Editing a minibinder against a DUF2695 domain-containing protein

The target is a DUF2695 domain-containing protein from Ignavibacteria.

Target sequence: MNKDKQPVSDHDIILLQAYLEQVVSIENKCKDDFSHTEWYLQEKYSDEEVNAIIEFFKEKGIKCDCDLVKKFN

Starting binder sequence: MSEERRAELRNLLAAIVMIFRRNGGSKKEILEELREVLRYLEGEEAEEAERIAEEVENASEDDWEDYVLEFIRAILKILRQ

A model of the two together, with the target as the first chain:
């Protein structure tokens, strides 16, 4: 899909990254999952939308919360 | 910058995010947090962040949120160095 059809706005990605920046920094080890991303997104998005957003990140080569913080900077 | 400064910047960014998510976080509250962030920055990074904060302050009700996101992006870039 072109960027006009991405499942999450650039604004929400920036806010997600700011949230993850703090949460990931507190943890000593990566969980190798998207658990913090899922928790953050569930307040605004349905379960189906959250899954689509995570698949979008995976298509970009992002594998976990820790990758998301690094790669979308 | 020190790890203590980095930790404080992360805490301040989280506070900004939470204000934004409250459905109508006020421009005044956001500006107070942006000014606190600026206390932790120096040099060219501080100058750029301060310019963006001035854009937030001077922006219309329709535009100020976009400048806040620009500010957040600038701080994330600093934290990633």
């Amino acid at each position: 899909m072109n960027k006009d059809k991405q499942p999450v706005s650039d604004h929400d990605i920036i806010l997600l990254q700011a949230y993850l920046e703090q949460v990931v920094s507190i943890e000593n080890k990566c969980k190798d999952d998207f658990s913090h991303t899922e928790w953050y997104l569930q307040e605004k998005y349905s379960d189906e939308e959250v899954n689509a957003i995570i698949e979008f990140f995976k298509e970009k080569g992002i594998k976990c919360d820790c990758d998301l913080v690094k790669k979308f900077n | 910058m020190s790890e203590e400064r980095r930790a404080e910047l992360r805490n301040l960014l989280a506070a900004i995010v939470m204000i934004f998510r409250r459905n109508g976080g006020s421009k005044k509250e956001i500006l107070e947090e942006l000014r606190e962030v600026l206390r932790y920055l120096e040099g060219e990074e501080a100058e750029e962040a301060e310019r963006i904060a001035e854009e937030v302050e001077n922006a219309s009700e329709d535009d100020w949120e976009d400048y806040v996101l620009e500010f957040i992006r600038a701080i994330l870039k600093i934290l990633r160095q």

All the structures and binding effects described here are computed predictions, not measurements.

The first variant combines R10Y and L76Q, and the pair weakens predicted affinity for the target. In the starting binder, Arg10 on helix 1 lies against target Glu21, Gln22 and Ser25 and forms a salt bridge with Glu21, which binder Leu76 on helix 4 also touches. Neither new side chain can be placed reliably. Disturbing the contacts around that glutamate may be the cost, but the edits cannot be judged separately. The starting design remains the incumbent, the best design so far and the basis for the next variant.

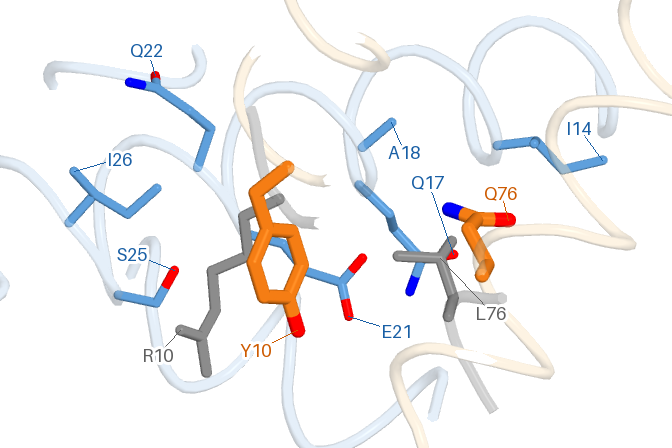
R10Y and L76Q, with old side chains in gray, new ones in orange and target residues, including Glu21, Gln22 and Ser25, in blue. These views use one predicted model apiece and draw its polar contacts as dashes; the description keeps to bonds found in a majority of the models.

In the V17A variant, the binder's predicted hold on the target is far stronger. Val17, on helix 1, rests against target Leu15 and Tyr40. Alanine instead meets target Ala18, Tyr19 and Tyr40, and its backbone hydrogen-bonds to Tyr40. Binder Met18 and Arg21 also gain contact with target Trp39, the arginine adding a hydrogen bond to its backbone. The smaller side chain probably lets the helix settle closer, bringing its neighbours into reach. This variant becomes the incumbent.

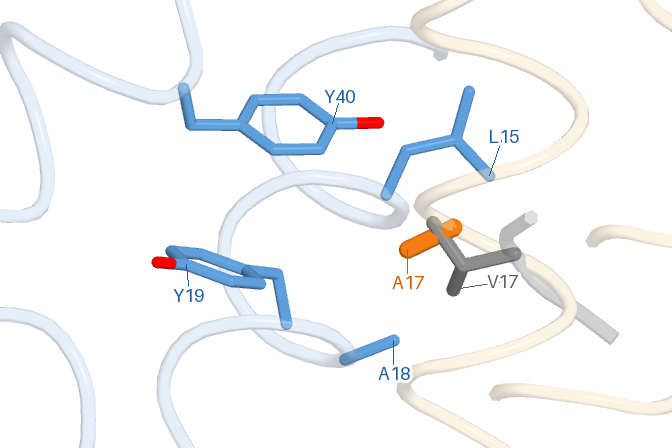
V17A beside target Leu15, Ala18, Tyr19 and Tyr40.

The expected effect of R22N with R80V is weaker binding. Binder Arg22, on helix 1, only grazes target Glu43, and asparagine makes no lasting contact. On helix 4, Val80 sits more fully against target Asn73 than Arg80 does. These small shifts explain little, although removing positive charges near an acidic surface may matter. Neither edit is kept.

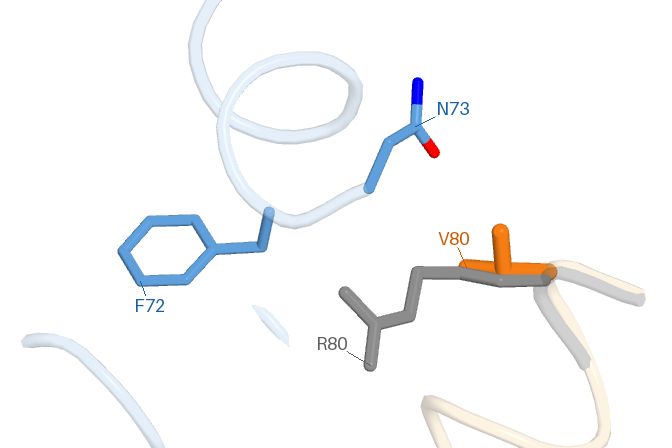
R80V beside target Phe72 and Asn73.

Carrying R21L, the binder is predicted to bind less well than the incumbent. Arg21, on helix 1, lies against target Trp39, Tyr40 and Glu43, hydrogen-bonds to the backbone of Trp39 and Tyr40, and forms a salt bridge with Glu43. Leucine still touches Tyr40 and Glu43, but its side chain can make none of those polar bonds. New contacts elsewhere, such as binder Met18 with target Tyr40, apparently fail to compensate, and Arg21 stays.

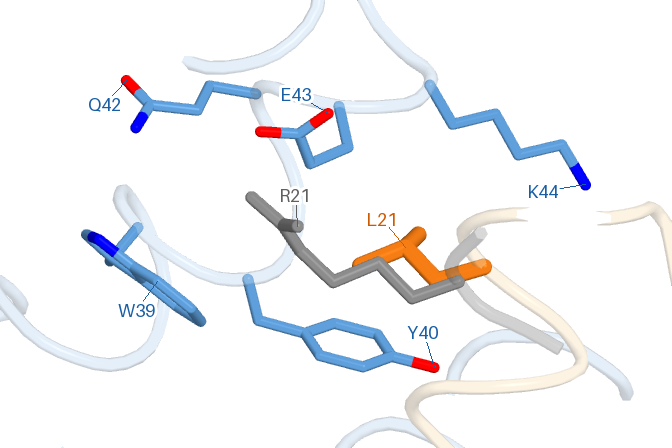
R21L beside target Trp39, Tyr40 and Glu43.

As for F20W, it weakens computed affinity. Binder Phe20, on helix 1, touches target His11 and Leu15, whereas tryptophan keeps only Leu15. Binder Ala17 also loses contact with target Ala18. The larger ring may shift the helix rather than cover more of the target, and the incumbent stands.

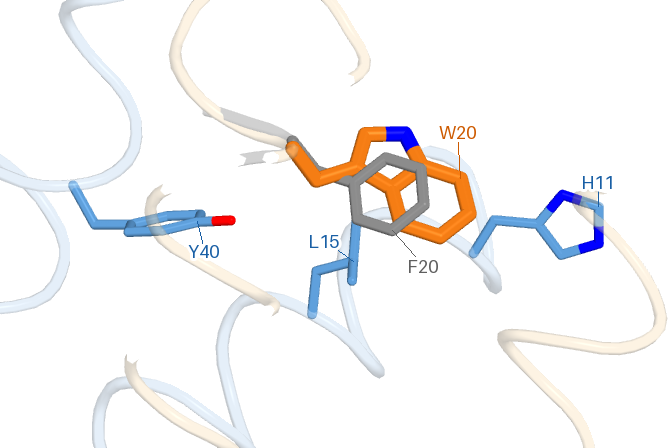
F20W beside target His11, Leu15 and Tyr40.

In the variant with L13Y and I72F, the modelled hold on the target is far weaker. Binder Leu13, on helix 1, brushes target Ala18, and binder Ile72, on helix 4, rests on target Ile14. With both aromatic rings present, no dependable bound arrangement emerges. Crowding is a plausible cause, though either edit could be responsible. Both are dropped.

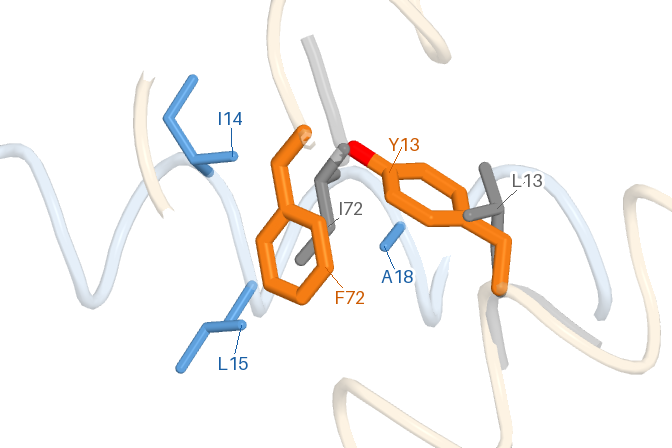
L13Y and I72F beside target Ile14, Leu15 and Ala18.

The expected effect of L13M is that binding stays about the same. Methionine makes fuller contact with target Ala18 than leucine does. Both side chains are nonpolar and similar in size, which may be why they serve equally well; an added contact need not bring a benefit. The incumbent keeps Leu13.

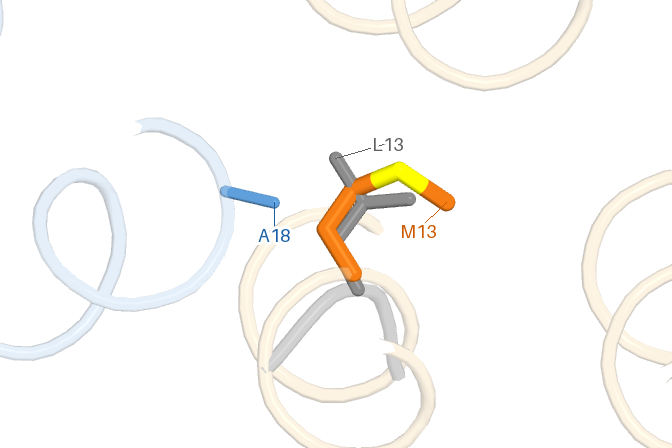
L13M beside target Ala18.

With L13A and R73F, the binder falls behind the incumbent in predicted binding. Ala13, like leucine, only skims target Ala18. On helix 4, Arg73 lies against target Ile14, which phenylalanine scarcely reaches, and binder Ala17 trades target Ala18 for Leu15. A flexible chain may fit against Ile14 better than a rigid ring does, but the lost bulk at position 13 could also contribute. Neither edit goes forward.

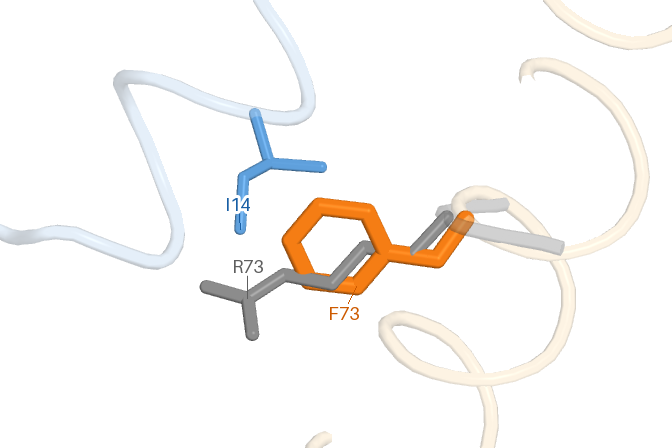
R73F beside target Ile14.

The edit R10F lowers predicted affinity. In the incumbent, Arg10 contacts target Glu21, Gln22 and Ser25 and hydrogen-bonds to Ser25. Phenylalanine touches target Glu21 and Ile26 and loses the hydrogen bond, while binder Ala17 again moves from target Ala18 to Leu15. This polar, acidic patch seems to suit a charged hydrogen-bond donor better than a nonpolar ring, and Arg10 is retained.

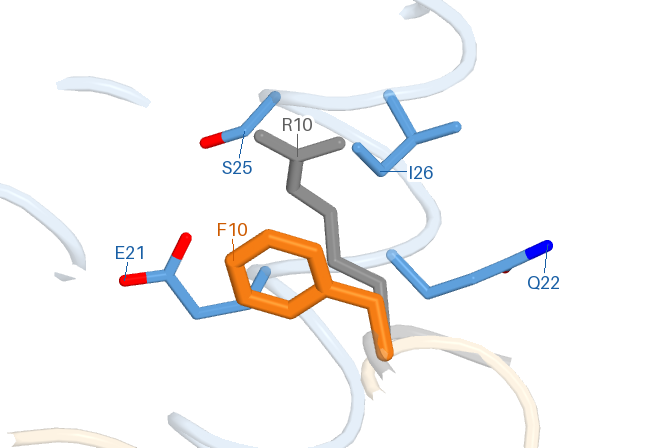
R10F beside target Glu21, Gln22, Ser25 and Ile26.

In the A17H variant, the binder's computed grip is much weaker. Ala17 fits against target Ala18, Tyr19 and Tyr40, with its backbone bonded to Tyr40, whereas histidine yields no trustworthy placement. Since alanine also outperforms valine here, the likely explanation is that this spot has room for very little side chain. Ala17 stays.

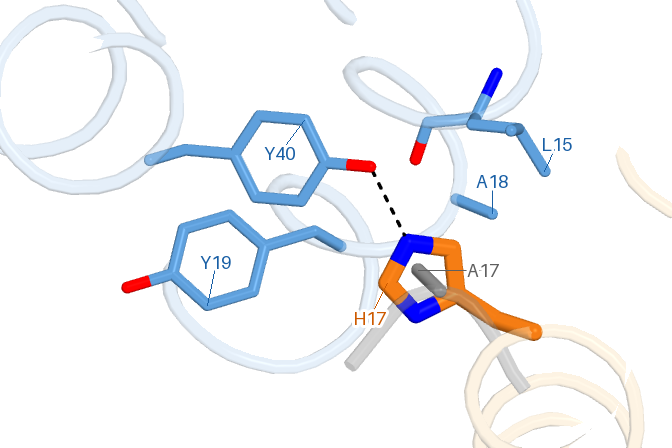
A17H beside target Leu15, Ala18, Tyr19 and Tyr40.

R73K is expected to make binding neither appreciably stronger nor weaker. Lysine lies against target Ile14 just as arginine does. Both have a long hydrocarbon stem ending in a positive charge, and the stem is probably what the isoleucine needs. The incumbent keeps Arg73.

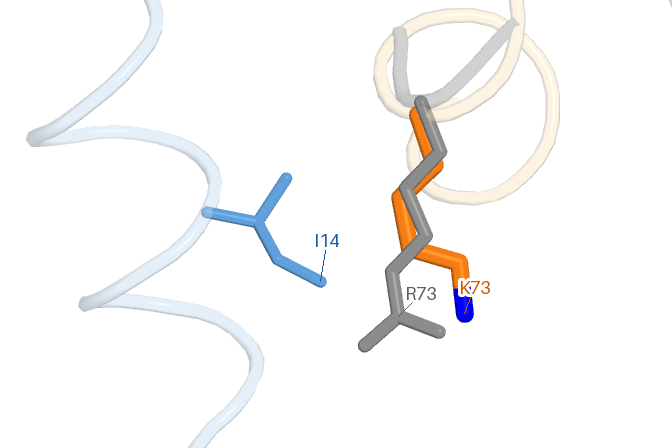
R73K beside target Ile14.

Carrying F20V, the binder is greatly impaired in predicted binding. Valine keeps the contact with target Leu15 but loses His11. The effects spread along helix 1: binder Ala17 gains target Leu15 but gives up Ala18 and Tyr19, and binder Arg21 loses its hydrogen bond to the backbone of target Trp39. Taken with F20W, this suggests that phenylalanine has the size and shape to seat the helix, and it is retained.

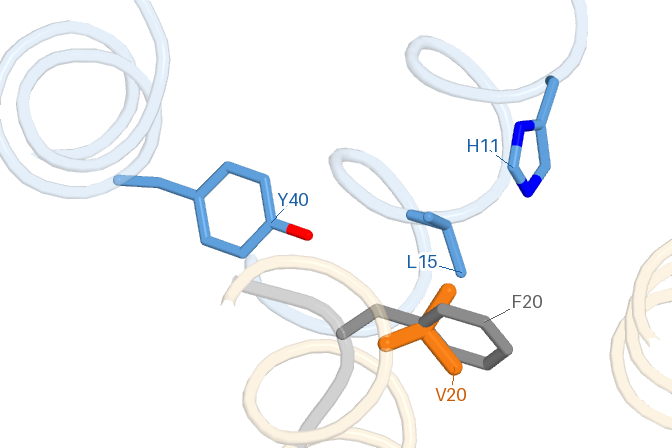
F20V beside target His11, Leu15 and Tyr40.

As for I72Y, it sharply weakens modelled affinity. Binder Ile72 rests on target Ile14, but the tyrosine variant has no reliable bound structure from which to read contacts. The earlier variant containing I72F fares similarly, so an aromatic ring may simply be too bulky here. The edit is discarded.

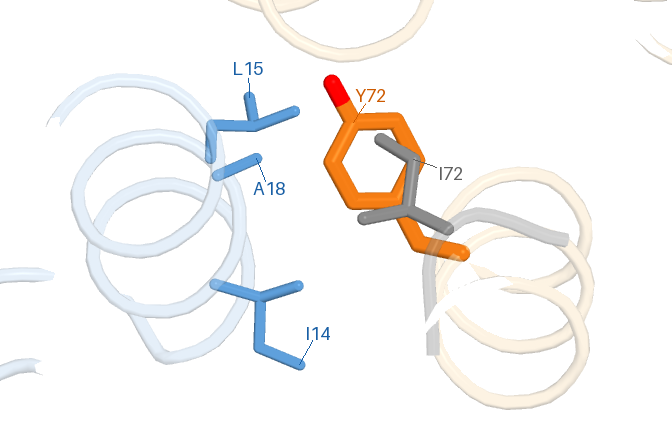
I72Y beside target Ile14, Leu15 and Ala18.

In the variant with A14G and L69I, the predicted hold on the target is stronger. On helix 1, Ala14 presses against target Gln22, whereas glycine only brushes Ala18, Tyr19 and Gln22. On helix 4, Ile69 keeps leucine's contacts with target His11, Ile14 and Leu15. Elsewhere, binder Leu13 settles onto target Ala18 and binder Asp66 onto target His11, while binder Arg10 leaves target Gln22. The helices may be seating a little differently, though neither edit can be credited alone. Both enter the new incumbent.

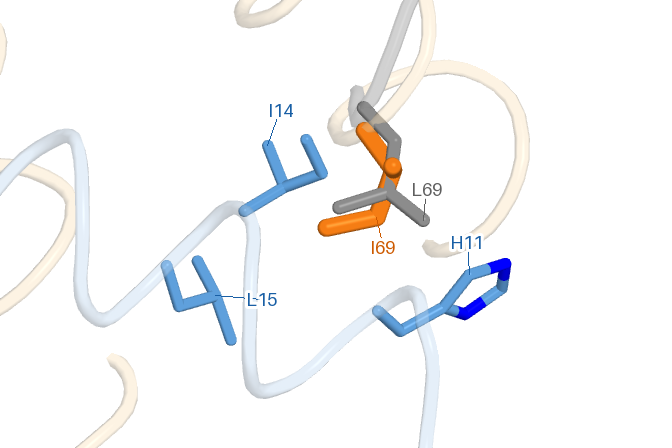
L69I beside target His11, Ile14 and Leu15.

The expected effect of R21Y with the reversion I69L is far weaker binding. Tyrosine touches target Leu15, Tyr40 and Lys44, but lacks arginine's backbone hydrogen bonds and its salt bridge to target Glu43. Leu69 meets the same target residues as Ile69. Binder Met18 gains target Tyr40 as binder Ala17 loses it, and binder Asp66 no longer rests on target His11. The missing polar bonds probably matter, as with R21L, but the reversion may add to the loss. The incumbent stands.

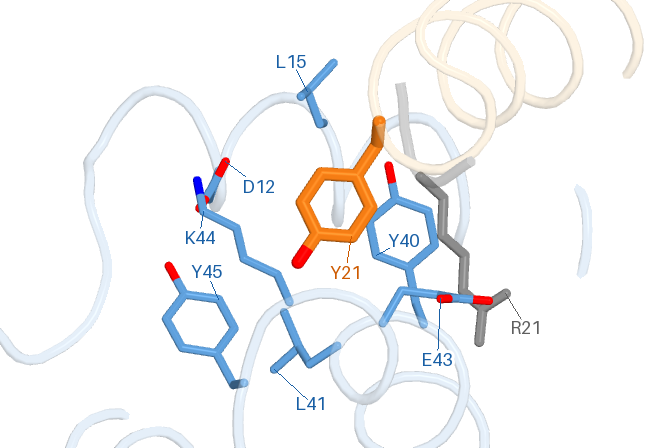
R21Y beside target Leu15, Tyr40, Glu43 and Lys44.

With R21L and E42S, the binder is predicted to bind less well than the incumbent. Leucine again touches target Tyr40 and Glu43 without arginine's polar bonds. Binder position 42 lies in a loop and has no persistent target contact as either glutamate or serine. Since R21L alone is unfavourable in an earlier variant, it is the likelier cause. Both edits are dropped.

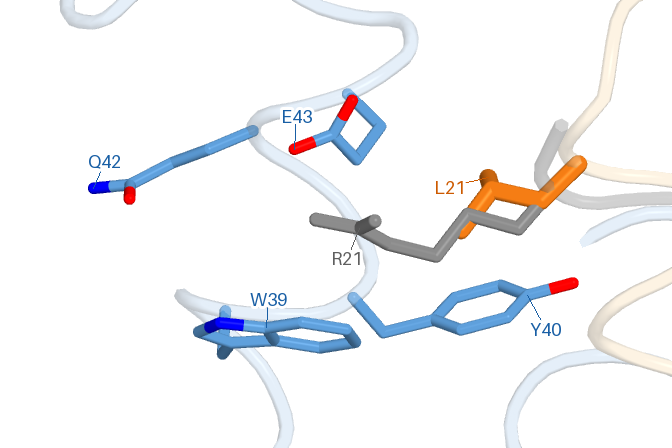
R21L beside target Trp39, Tyr40, Gln42 and Glu43.

The edit L13Q reduces computed affinity. Glutamine and leucine both lie against target Ala18, so the contacts alone do not explain the difference. One possibility is that a polar amide gives up water to sit against a methyl group that cannot hydrogen-bond in return, a cost methionine avoids. Leu13 stays.

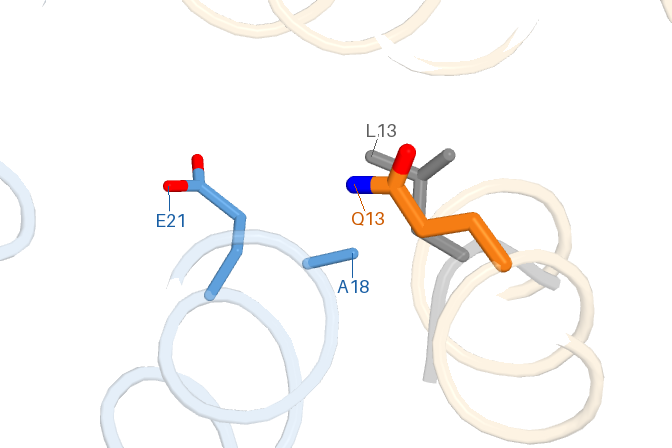
L13Q beside target Ala18 and Glu21.

In the A15R variant, the binder's predicted hold is essentially unchanged. At this helix 1 position, alanine and arginine alike only graze target Gln22. The side chain probably points mostly toward solvent, where added length and charge do little. The edit is not kept.

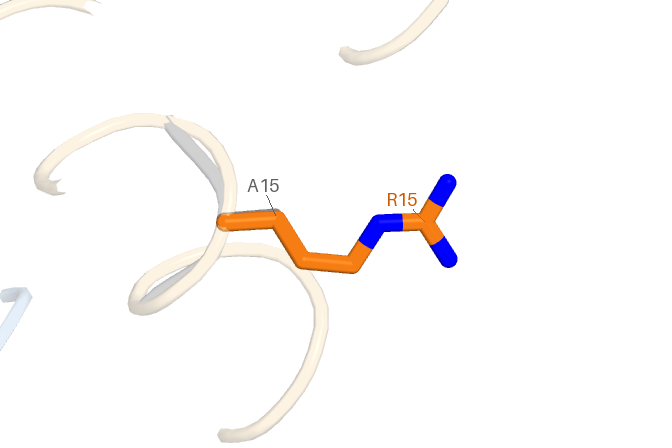
A15R, with no target residue near enough to be drawn.

The best design overall carries A14G, V17A and L69I. It is predicted to bind far better than the starting design, and its interface is modelled with confidence.

Final binder sequence: MSEERRAELRNLLGAIAMIFRRNGGSKKEILEELREVLRYLEGEEAEEAERIAEEVENASEDDWEDYVIEFIRAILKILRQ

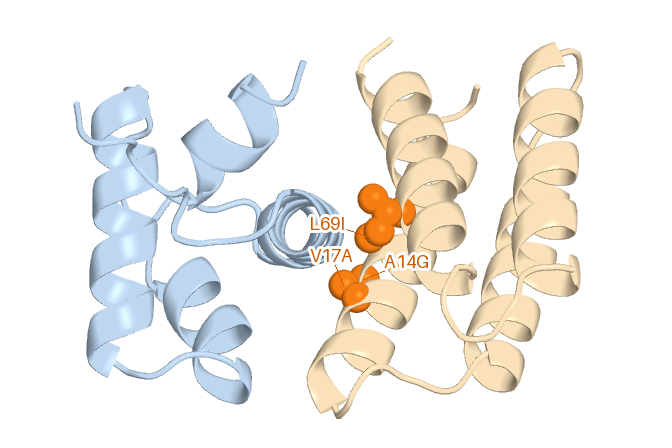
The whole final complex, with the target in pale blue, the binder in pale orange and the side chains that differ from the start as orange spheres.

Against this target, the predictions favor a binder whose helix 1 can approach closely. Position 17 wants a small side chain: alanine fits against target Ala18, Tyr19 and Tyr40 and does far better than valine or histidine. Beside it, binder Met18 covers target Tyr19 and Trp39, and phenylalanine at position 20 suits target Leu15 better than tryptophan or valine. Position 13 favors a medium-sized nonpolar residue, leucine or methionine, over target Ala18. Arginines flank this core, with binder Arg10 pairing with target Glu21, and binder Arg21 engaging target Glu43 and the backbone of Trp39 and Tyr40.

On helix 4, the predictions favor aliphatic side chains at positions 69 and 72 against the patch formed by target His11, Ile14 and Leu15, and arginine or lysine at position 73 along Ile14. The advantage of Ile69 is seen only together with Gly14. Binder Asp66 meets target His11, and binder Leu76 and Arg80 meet target Glu21, although none of these binder positions is tested alone. The changes to avoid are added bulk at position 17, aromatic rings at 72, a larger or smaller residue at 20, a polar amide at 13, and uncharged replacements for the arginines at 10 and 21.